A tyrosine on an exposed strand marks this site on a bacterial DUF1413 domain-containing protein, flanked by a helix bearing a phenylalanine and two lysines. The binder is an antibody Fv. All structures and changes in binding described here are computed, not measured.

Target: MPVIKISLTEEEYQELESLANSEKMSIQDFIRYKMLSKKNPSIFTPEEAVDRALKKFKRGDEPFTLPDIYGDDWIRLNPRMTGVFGKRFFNHIKTIEKIEYVGMSSDNRRATYKIV

Starting design: VH: QVQLVQSGAEVKKPGASVKVSCKASGYTFTDHYIHWVRQAPGQGLEWMGYIDPVNGRTSYHQNFKDRVTMTRDTSISTAYMELSRLRSDDTAVYYCARADRVRSVATGLGIWGQGTTVTVSS VL: DIVMSQSPSSLSASVGDRVTITCKSSQSLSSNGLDEEFLAWYQQKPGKSPKLLIYWASTRASGVPDRFSGSGSGTDFTLTISSLQPEDFATYYCQQVFSGWTFGQGTKLEIK

The two are predicted to dock like this:
């Protein structure tokens, strides 16, 4: 995996840190999300994913994935950003306790969730 | 007090079935999966499967899938594990355990029943 | 199935010793979209039910003494007891809770 290093002023670092924190991300994840997402992904936020999940699923349903939440809209997310968005969602559900991480899918490639 | 209390010891003949109960108290029964784990004498822990008490859906380990049935009765906060076509090597202590979570993320099996000894002999 | 292999199968140590038990998984117990390592450690004393000691590889469960610590990531995990006490003789199990819920075969710890 390639790694790049950049030098930042203290002001630049603090601004990035503030922006990343407001999106509930690390600085590294924030940079990847903002710089590599060229299209406006207004529907791909943890809050929107939760809203969609609560409309689409109920307590007792089979565990579901982010692709299940978004249906046909899922292909609108830049494929390079699926991991970053997945991590954002995973960390967000820790703060709201309406959706629970259940484990990995049968092929061990995607996190699965349920309504609490 | 959160606790799981299991039914008493059983002695069975080969070919019979056994049904072990696990009564939960001190928490909302439907909030947590119930797992079943067994331990043959002198041996390690063997995961058998779990049940989601909300809907009764199960996940079984491959070694047990054709002989085990896990059910629950939410009205009495009780989970059940039934093992059929018993063999002598099914002699073990059978535990129920509650899967726990912190901040909506699974941690492990934090609450265990006391165990139920099942002896299978002629 | 994710296979869990513990080492050693048994060991003897003296009160006050530092003890290390290892656990290897056949697959990584985390994923790019997750922060946690999905490994738990249990203590089981003779005739008793198992007790959860460590979850997410390194987080102590409530009420577990500070001398117990866990570490590791990916496929390699370690349980350490920093100053062994007489009440610590038991069998220790690791368990993956990533995909399935399989246990390691156990490590019996005997105190000299």
């Amino acid at each position: 995996m390639p790694v790049i290093k950049i030098s930042l002023t203290e002001e630049e670092y603090q601004e990035l840190e503030s922006l990343a924190n407001s999106e509930k991300m690390s600085i590294q994840d924030f940079i990847r999300y903002k710089m590599l997402s060229k299209k406006n992904p207004s529907i791909f936020t943890p809050e929107e994913a939760v809203d969609r999940a609560l409309k689409k699923f109920k307590r007792g349903d089979e565990p579901f994935t982010l692709p299940d939440i978004y249906g046909d809209d899922w292909i609108r997310l830049n494929p390079r950003m699926t991991g970053v968005f997945g991590k954002r969602f995973f960390n967000h559900i820790k703060t709201i306790e309406k959706i629970e991480y259940v484990g990995m899918s049968s092929d061990n490639r995607r996190a699965t969730y349920k309504i609490v | 007090q959160v606790q799981l209390v299991q039914s008493g010891a059983e002695v069975k003949k080969p070919g019979a079935s056994v049904k072990v109960s696990c009564k939960a108290s001190g928490y909302t029964f439907t909030d947590h999966y119930i797992h079943w784990v067994r331990q043959a004498p002198g041996q390690g822990l063997e995961w058998m499967g779990y049940i989601d008490p909300v809907n009764g859906r199960t996940s079984y380990h491959q070694n047990f899938k054709d002989r085990v049935t896990m059910t629950r009765d939410t009205s009495i906060s009780t989970a059940y594990m039934e093992l059929s076509r018993l063999r002598s090597d099914d002699t073990a202590v059978y535990y129920c355990a509650r899967a726990d979570r912190v901040r909506s993320v699974a941690t492990g099996l934090g609450i265990w029943g006391q165990g139920t000894t099942v002896t299978v002999s002629s | 199935d994710i296979v869990m292999s513990q080492s050693p199968s048994s060991l003897s140590a003296s009160v006050g010793d530092r003890v290390t038990i290892t656990c290897k998984s056949s697959q990584s117990l985390s994923s790019n979209g997750l922060d946690e390592e999905f490994l738990a450690w249990y203590q089981q004393k003779p005739g008793k039910s198992p007790k959860l000691l460590i979850y997410w590889a390194s987080t102590r469960a409530s009420g577990v003494p500070d001398r117990f610590s866990g570490s590791g990531s990916g496929t390699d995990f370690t349980l350490t007891i920093s100053s062994l006490q007489p009440e610590d003789f038991a069998t220790y199990y690791c368990q993956q809770v990533f995909s399935g819920w399989t246990f390691g075969q156990g490590t019996k710890l005997e105190i000299k």

Numbering is sequential along each chain. Binder residues are marked heavy or light, and all others belong to the target.

## Design 1

Heavy Arg101 rests against the target's Glu100 and forms a salt bridge with it. How does changing heavy arginine 101 to tryptophan affect predicted affinity?

It probably lowers it sharply, so the starting design stays. No reliable pose emerges, but the rigid indole may be too bulky here.

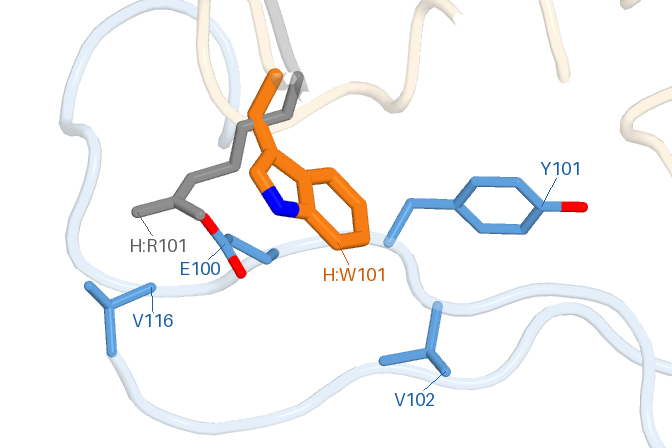
Heavy arginine 101 (gray) to tryptophan (orange), with target Glu100, Tyr101 and Val102 (blue). Each close-up shows one of several predicted models, with close polar atoms joined by dashes; only those that persist from model to model count as bonds in the text.

## Design 2

Heavy arginine 101 to valine replaces the same partner of Glu100, while light serine 31 to tyrosine replaces a residue that only grazes Met104. Is their effect on affinity positive, negative or null?

The predicted effect is positive, and both are carried forward. Heavy Val101 still touches Glu100, and light Tyr31 lies against Gly86, Phe90, Met104 and Ala111. Light Asn32 gains contacts with Gly83 and Lys87, though some packing elsewhere is lost. Covering this nonpolar patch may outweigh the salt bridge, but neither substitution can be credited alone.

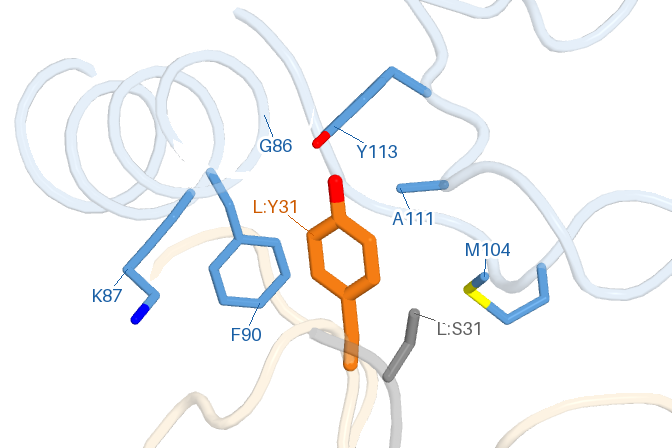
Light serine 31 to tyrosine, with target Gly86, Phe90, Met104 and Ala111.

## Design 3

Heavy Thr30 hydrogen-bonds to Arg59, and heavy Val101 touches Glu100. Do heavy threonine 30 to glutamine and heavy valine 101 to alanine make a better or a worse binder?

The prediction is a far worse binder, and both are dropped. The pose is uncertain, so lost packing at Glu100 and disturbed bonding to Arg59 are only possible causes.

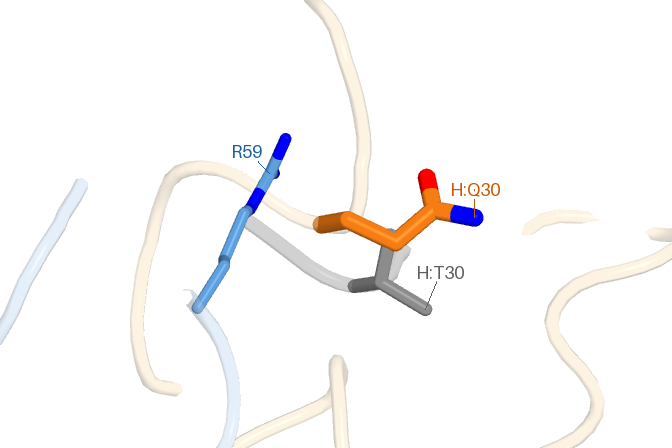
Heavy threonine 30 to glutamine, with target Arg59.

## Design 4

Heavy Tyr33 now leans on Lys114. Does changing heavy tyrosine 33 to aspartate give a variant that outperforms the best design so far?

No, they are predicted to bind alike, and tyrosine stays. Heavy Asp33 and heavy Asp52 both form salt bridges with Lys114, while light Phe98 loses its backbone hydrogen bond with Met104. The gains and losses may cancel.

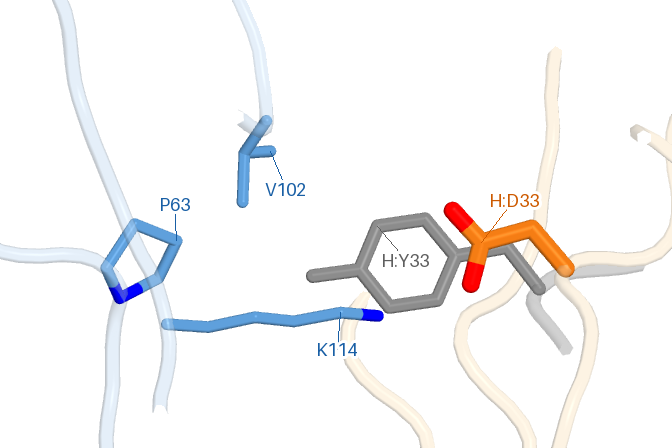
Heavy tyrosine 33 to aspartate, with target Pro63, Val102 and Lys114.

## Design 5

Heavy Ser104 hydrogen-bonds to the backbones of Ile93 and Ile99, and its own backbone pairs with that of Tyr101. Is heavy serine 104 to tyrosine beneficial, detrimental or neutral?

It is computed to be severely detrimental, so serine remains. The complex cannot be modelled with confidence, but a niche that suits a small hydroxyl probably has no room for a ring.

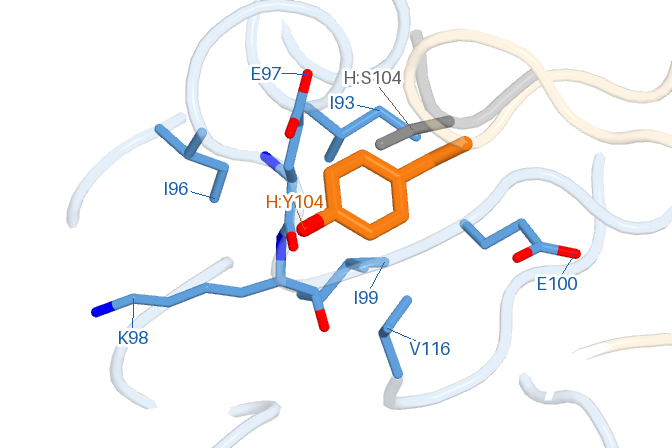
Heavy serine 104 to tyrosine, laid onto the earlier design's pose, with target Ile93, Ile99 and Glu100.

## Design 6

Light Phe38 contacts both Phe90 and Tyr101. How does light phenylalanine 38 to isoleucine change expected affinity?

It probably lowers it, and phenylalanine is kept. Light Ile38 reaches only Tyr101. Light Asn32 and light Leu34 also lose helix contacts, although heavy Arg103 gains one. The shorter, branched side chain seems unable to span both target rings.

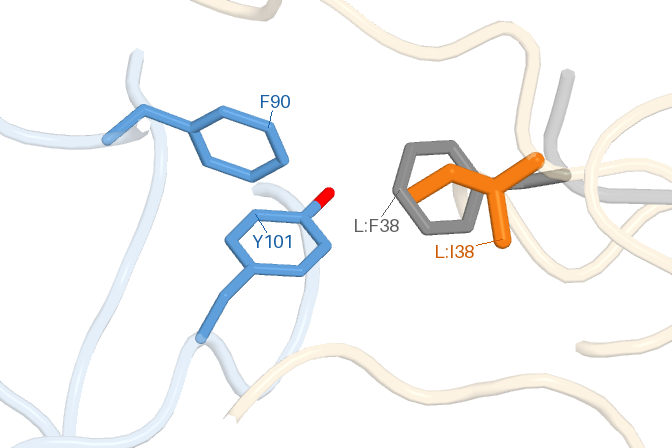
Light phenylalanine 38 to isoleucine, with target Phe90 and Tyr101.

## Design 7

Heavy Val54 sits against Arg59 and Gly60. Is the effect of heavy valine 54 to tyrosine positive, negative or null?

The modelled effect is roughly null, so valine stays. The ring touches the same residues, while heavy Thr30 loses a hydrogen bond to Arg59 and heavy Tyr33 leaves Lys114. The extra bulk apparently finds little more to cover.

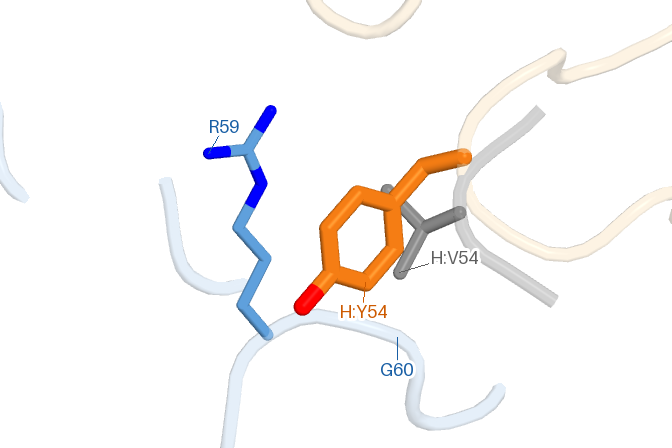
Heavy valine 54 to tyrosine, with target Arg59 and Gly60.

## Design 8

Heavy Arg57 hydrogen-bonds to the Gly60 backbone and lies along Glu62. Would you expect heavy arginine 57 to tyrosine to make a better or a worse binder?

A better binder is predicted, and this becomes the best design so far. Heavy Tyr57 gives up the hydrogen bond but covers Glu62 and Pro63. Aromatic rings pack well against proline, which may explain the gain. Elsewhere, heavy Ala106 gains a backbone bond with Tyr101, and heavy Thr30 loses a bond to Arg59.

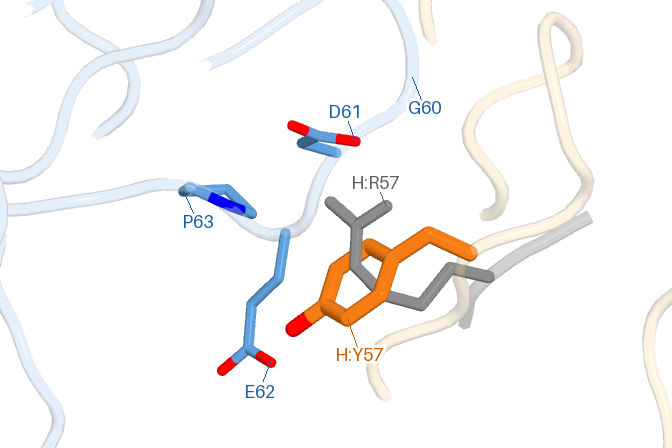
Heavy arginine 57 to tyrosine, with target Gly60, Glu62 and Pro63.

## Design 9

Heavy Ala106 now pairs with the Tyr101 backbone. Does the variant with heavy alanine 106 to proline outperform the best design so far?

No, their computed binding is similar, and alanine remains. Proline has no amide hydrogen to donate, and the pairing disappears. Its packing against Tyr101, plus a bond from heavy Ser104 to Ile99, may compensate.

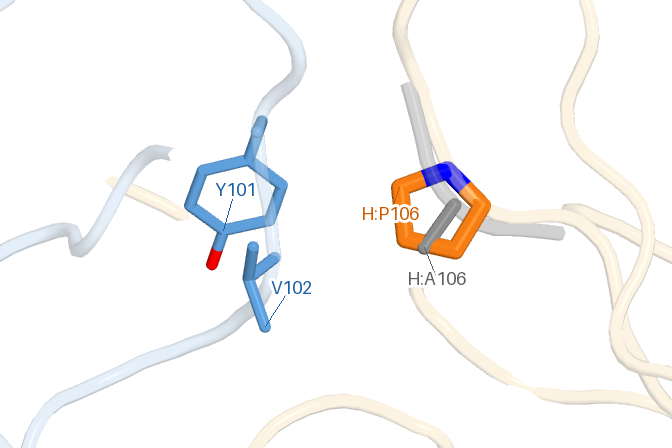
Heavy alanine 106 to proline, with target Tyr101 and Val102.

## Design 10

Light Asn32 touches and hydrogen-bonds to Gly83 and Lys87, while light Ser99 bonds to Asn108. Together, are light asparagine 32 to serine and light serine 99 to threonine beneficial, detrimental or neutral?

They are predicted to be detrimental, and neither is kept. Light Ser32 makes no lasting contact, and light Thr99 trades the Asn108 bond for packing against Met104. Either loss could be responsible.

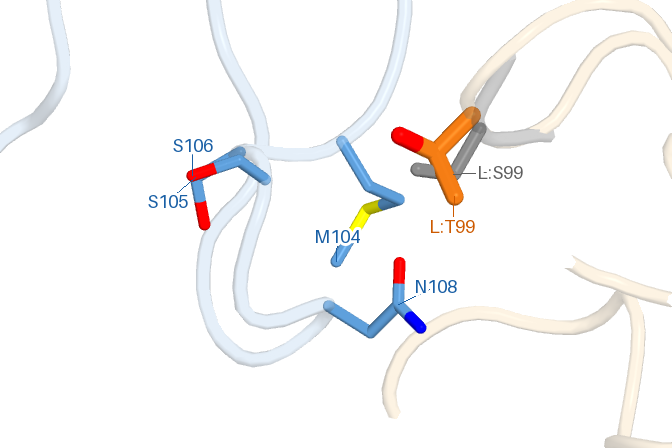
Light serine 99 to threonine, with target Met104, Ser105 and Asn108.

## Design 11

Heavy Asp31 forms a salt bridge with Arg59, and light Leu34 rests on Lys87 and Phe90. How do heavy aspartate 31 to asparagine and light leucine 34 to isoleucine change predicted affinity?

They probably leave it about unchanged and are not adopted. Heavy Asn31 hydrogen-bonds to Arg59, and light Ile34 keeps both partners. These conservative substitutions seem to preserve enough, despite some lost packing nearby.

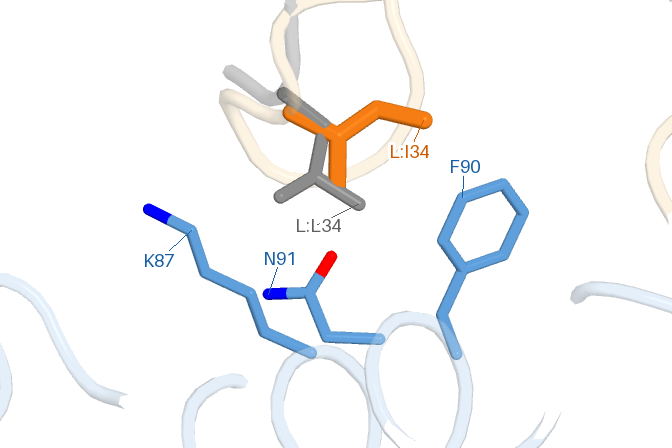
Light leucine 34 to isoleucine, with target Lys87, Phe90 and Asn91.

## Design 12

Light Tyr31 covers Gly86, Phe90, Met104 and Ala111. Is the effect of light tyrosine 31 to phenylalanine positive, negative or null?

The computed effect is negative, so tyrosine stays. Light Phe31 misses Gly86, and light Asn32 loses its hold on Gly83. The hydroxyl has no evident bond to the target here, but may help seat the loop against the helix.

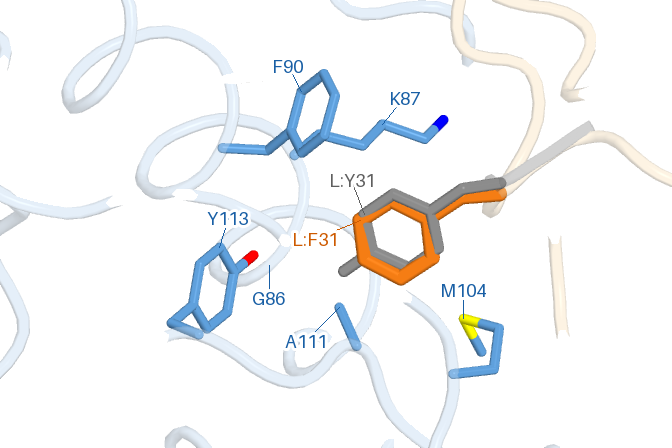
Light tyrosine 31 to phenylalanine, with target Gly86, Phe90, Met104 and Ala111.

## Design 13

Light Phe98 packs against Met104 and shares a backbone hydrogen bond with it. Does the variant with light phenylalanine 98 to glycine outperform the best design so far?

Yes, it is predicted to bind better, and glycine is carried forward. The backbone bond survives. Light Tyr31 leaves Gly86, Phe90 and Ala111 to touch and hydrogen-bond with Asn108, while light Leu34 reaches Tyr101. Removing the ring may give these neighbours room to settle.

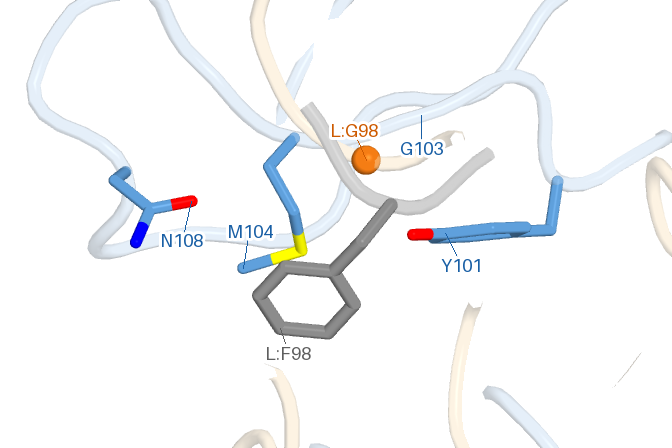
Light phenylalanine 98 to glycine, with target Tyr101, Met104 and Asn108.

## Design 14

Heavy Tyr57 lies across Glu62 and Pro63. Would you call heavy tyrosine 57 to asparagine beneficial, detrimental or neutral?

It is detrimental in the prediction, so tyrosine is retained. Heavy Asn57 bonds to the Gly60 backbone, as arginine does, but loses the packing. Together, the three residues suggest that covering Pro63 matters more than that bond.

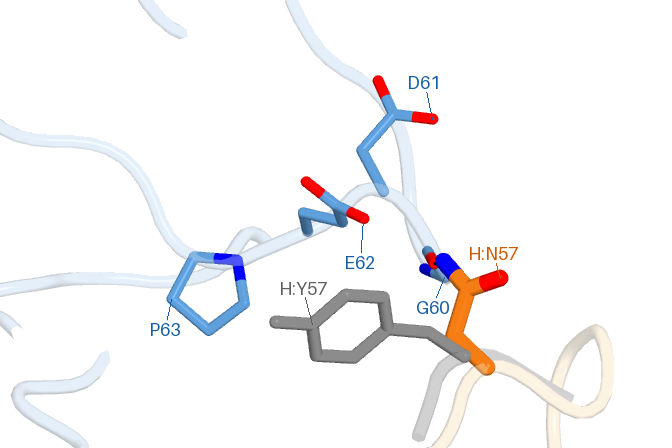
Heavy tyrosine 57 to asparagine, with target Gly60, Glu62 and Pro63.

## What the target favors

Design 13 is the best overall, with a confidently modelled interface and far better predicted binding than the start. It carries heavy Val101, heavy Tyr57, light Tyr31 and light Gly98.

Its sequence: VH: QVQLVQSGAEVKKPGASVKVSCKASGYTFTDHYIHWVRQAPGQGLEWMGYIDPVNGYTSYHQNFKDRVTMTRDTSISTAYMELSRLRSDDTAVYYCARADVVRSVATGLGIWGQGTTVTVSS VL: DIVMSQSPSSLSASVGDRVTITCKSSQSLSYNGLDEEFLAWYQQKPGKSPKLLIYWASTRASGVPDRFSGSGSGTDFTLTISSLQPEDFATYYCQQVGSGWTFGQGTKLEIK

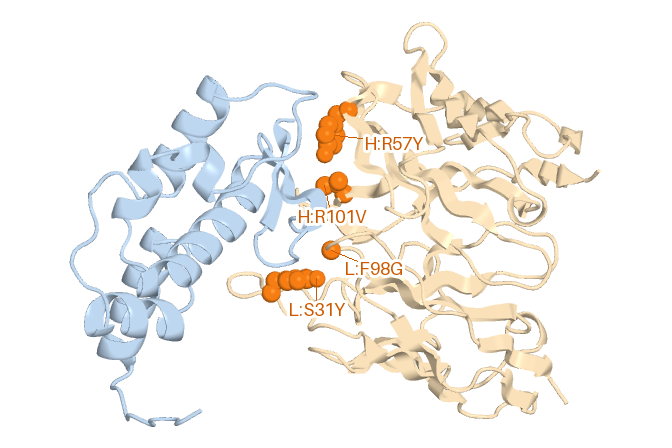
The final complex, with the target pale blue, the binder pale orange and side chains that differ from the start as orange spheres.

The predictions favor backbone pairing with the target's strand through small residues: serine at heavy 104 and alanine at heavy 106 against Tyr101, and glycine at light 98 against Met104. Around these, they favor aromatic side chains: tyrosine at heavy 57 over Glu62 and Pro63, tyrosine at light 31 beside Met104 and Asn108, and phenylalanine at light 38 against Tyr101. Valine is accommodated at heavy 101, while heavy Asp31, light Asp35 and light Glu36 pair with Arg59, Lys87 and Lys94 respectively.

The predictions argue against large rings at heavy 101 and 104, and against trading the ring at heavy 57 for a hydrogen bond. Light Asn32 and light Ser99 are best not replaced together. Extra bulk at heavy 54 and new salt bridges to Lys114 bring no clear predicted gain.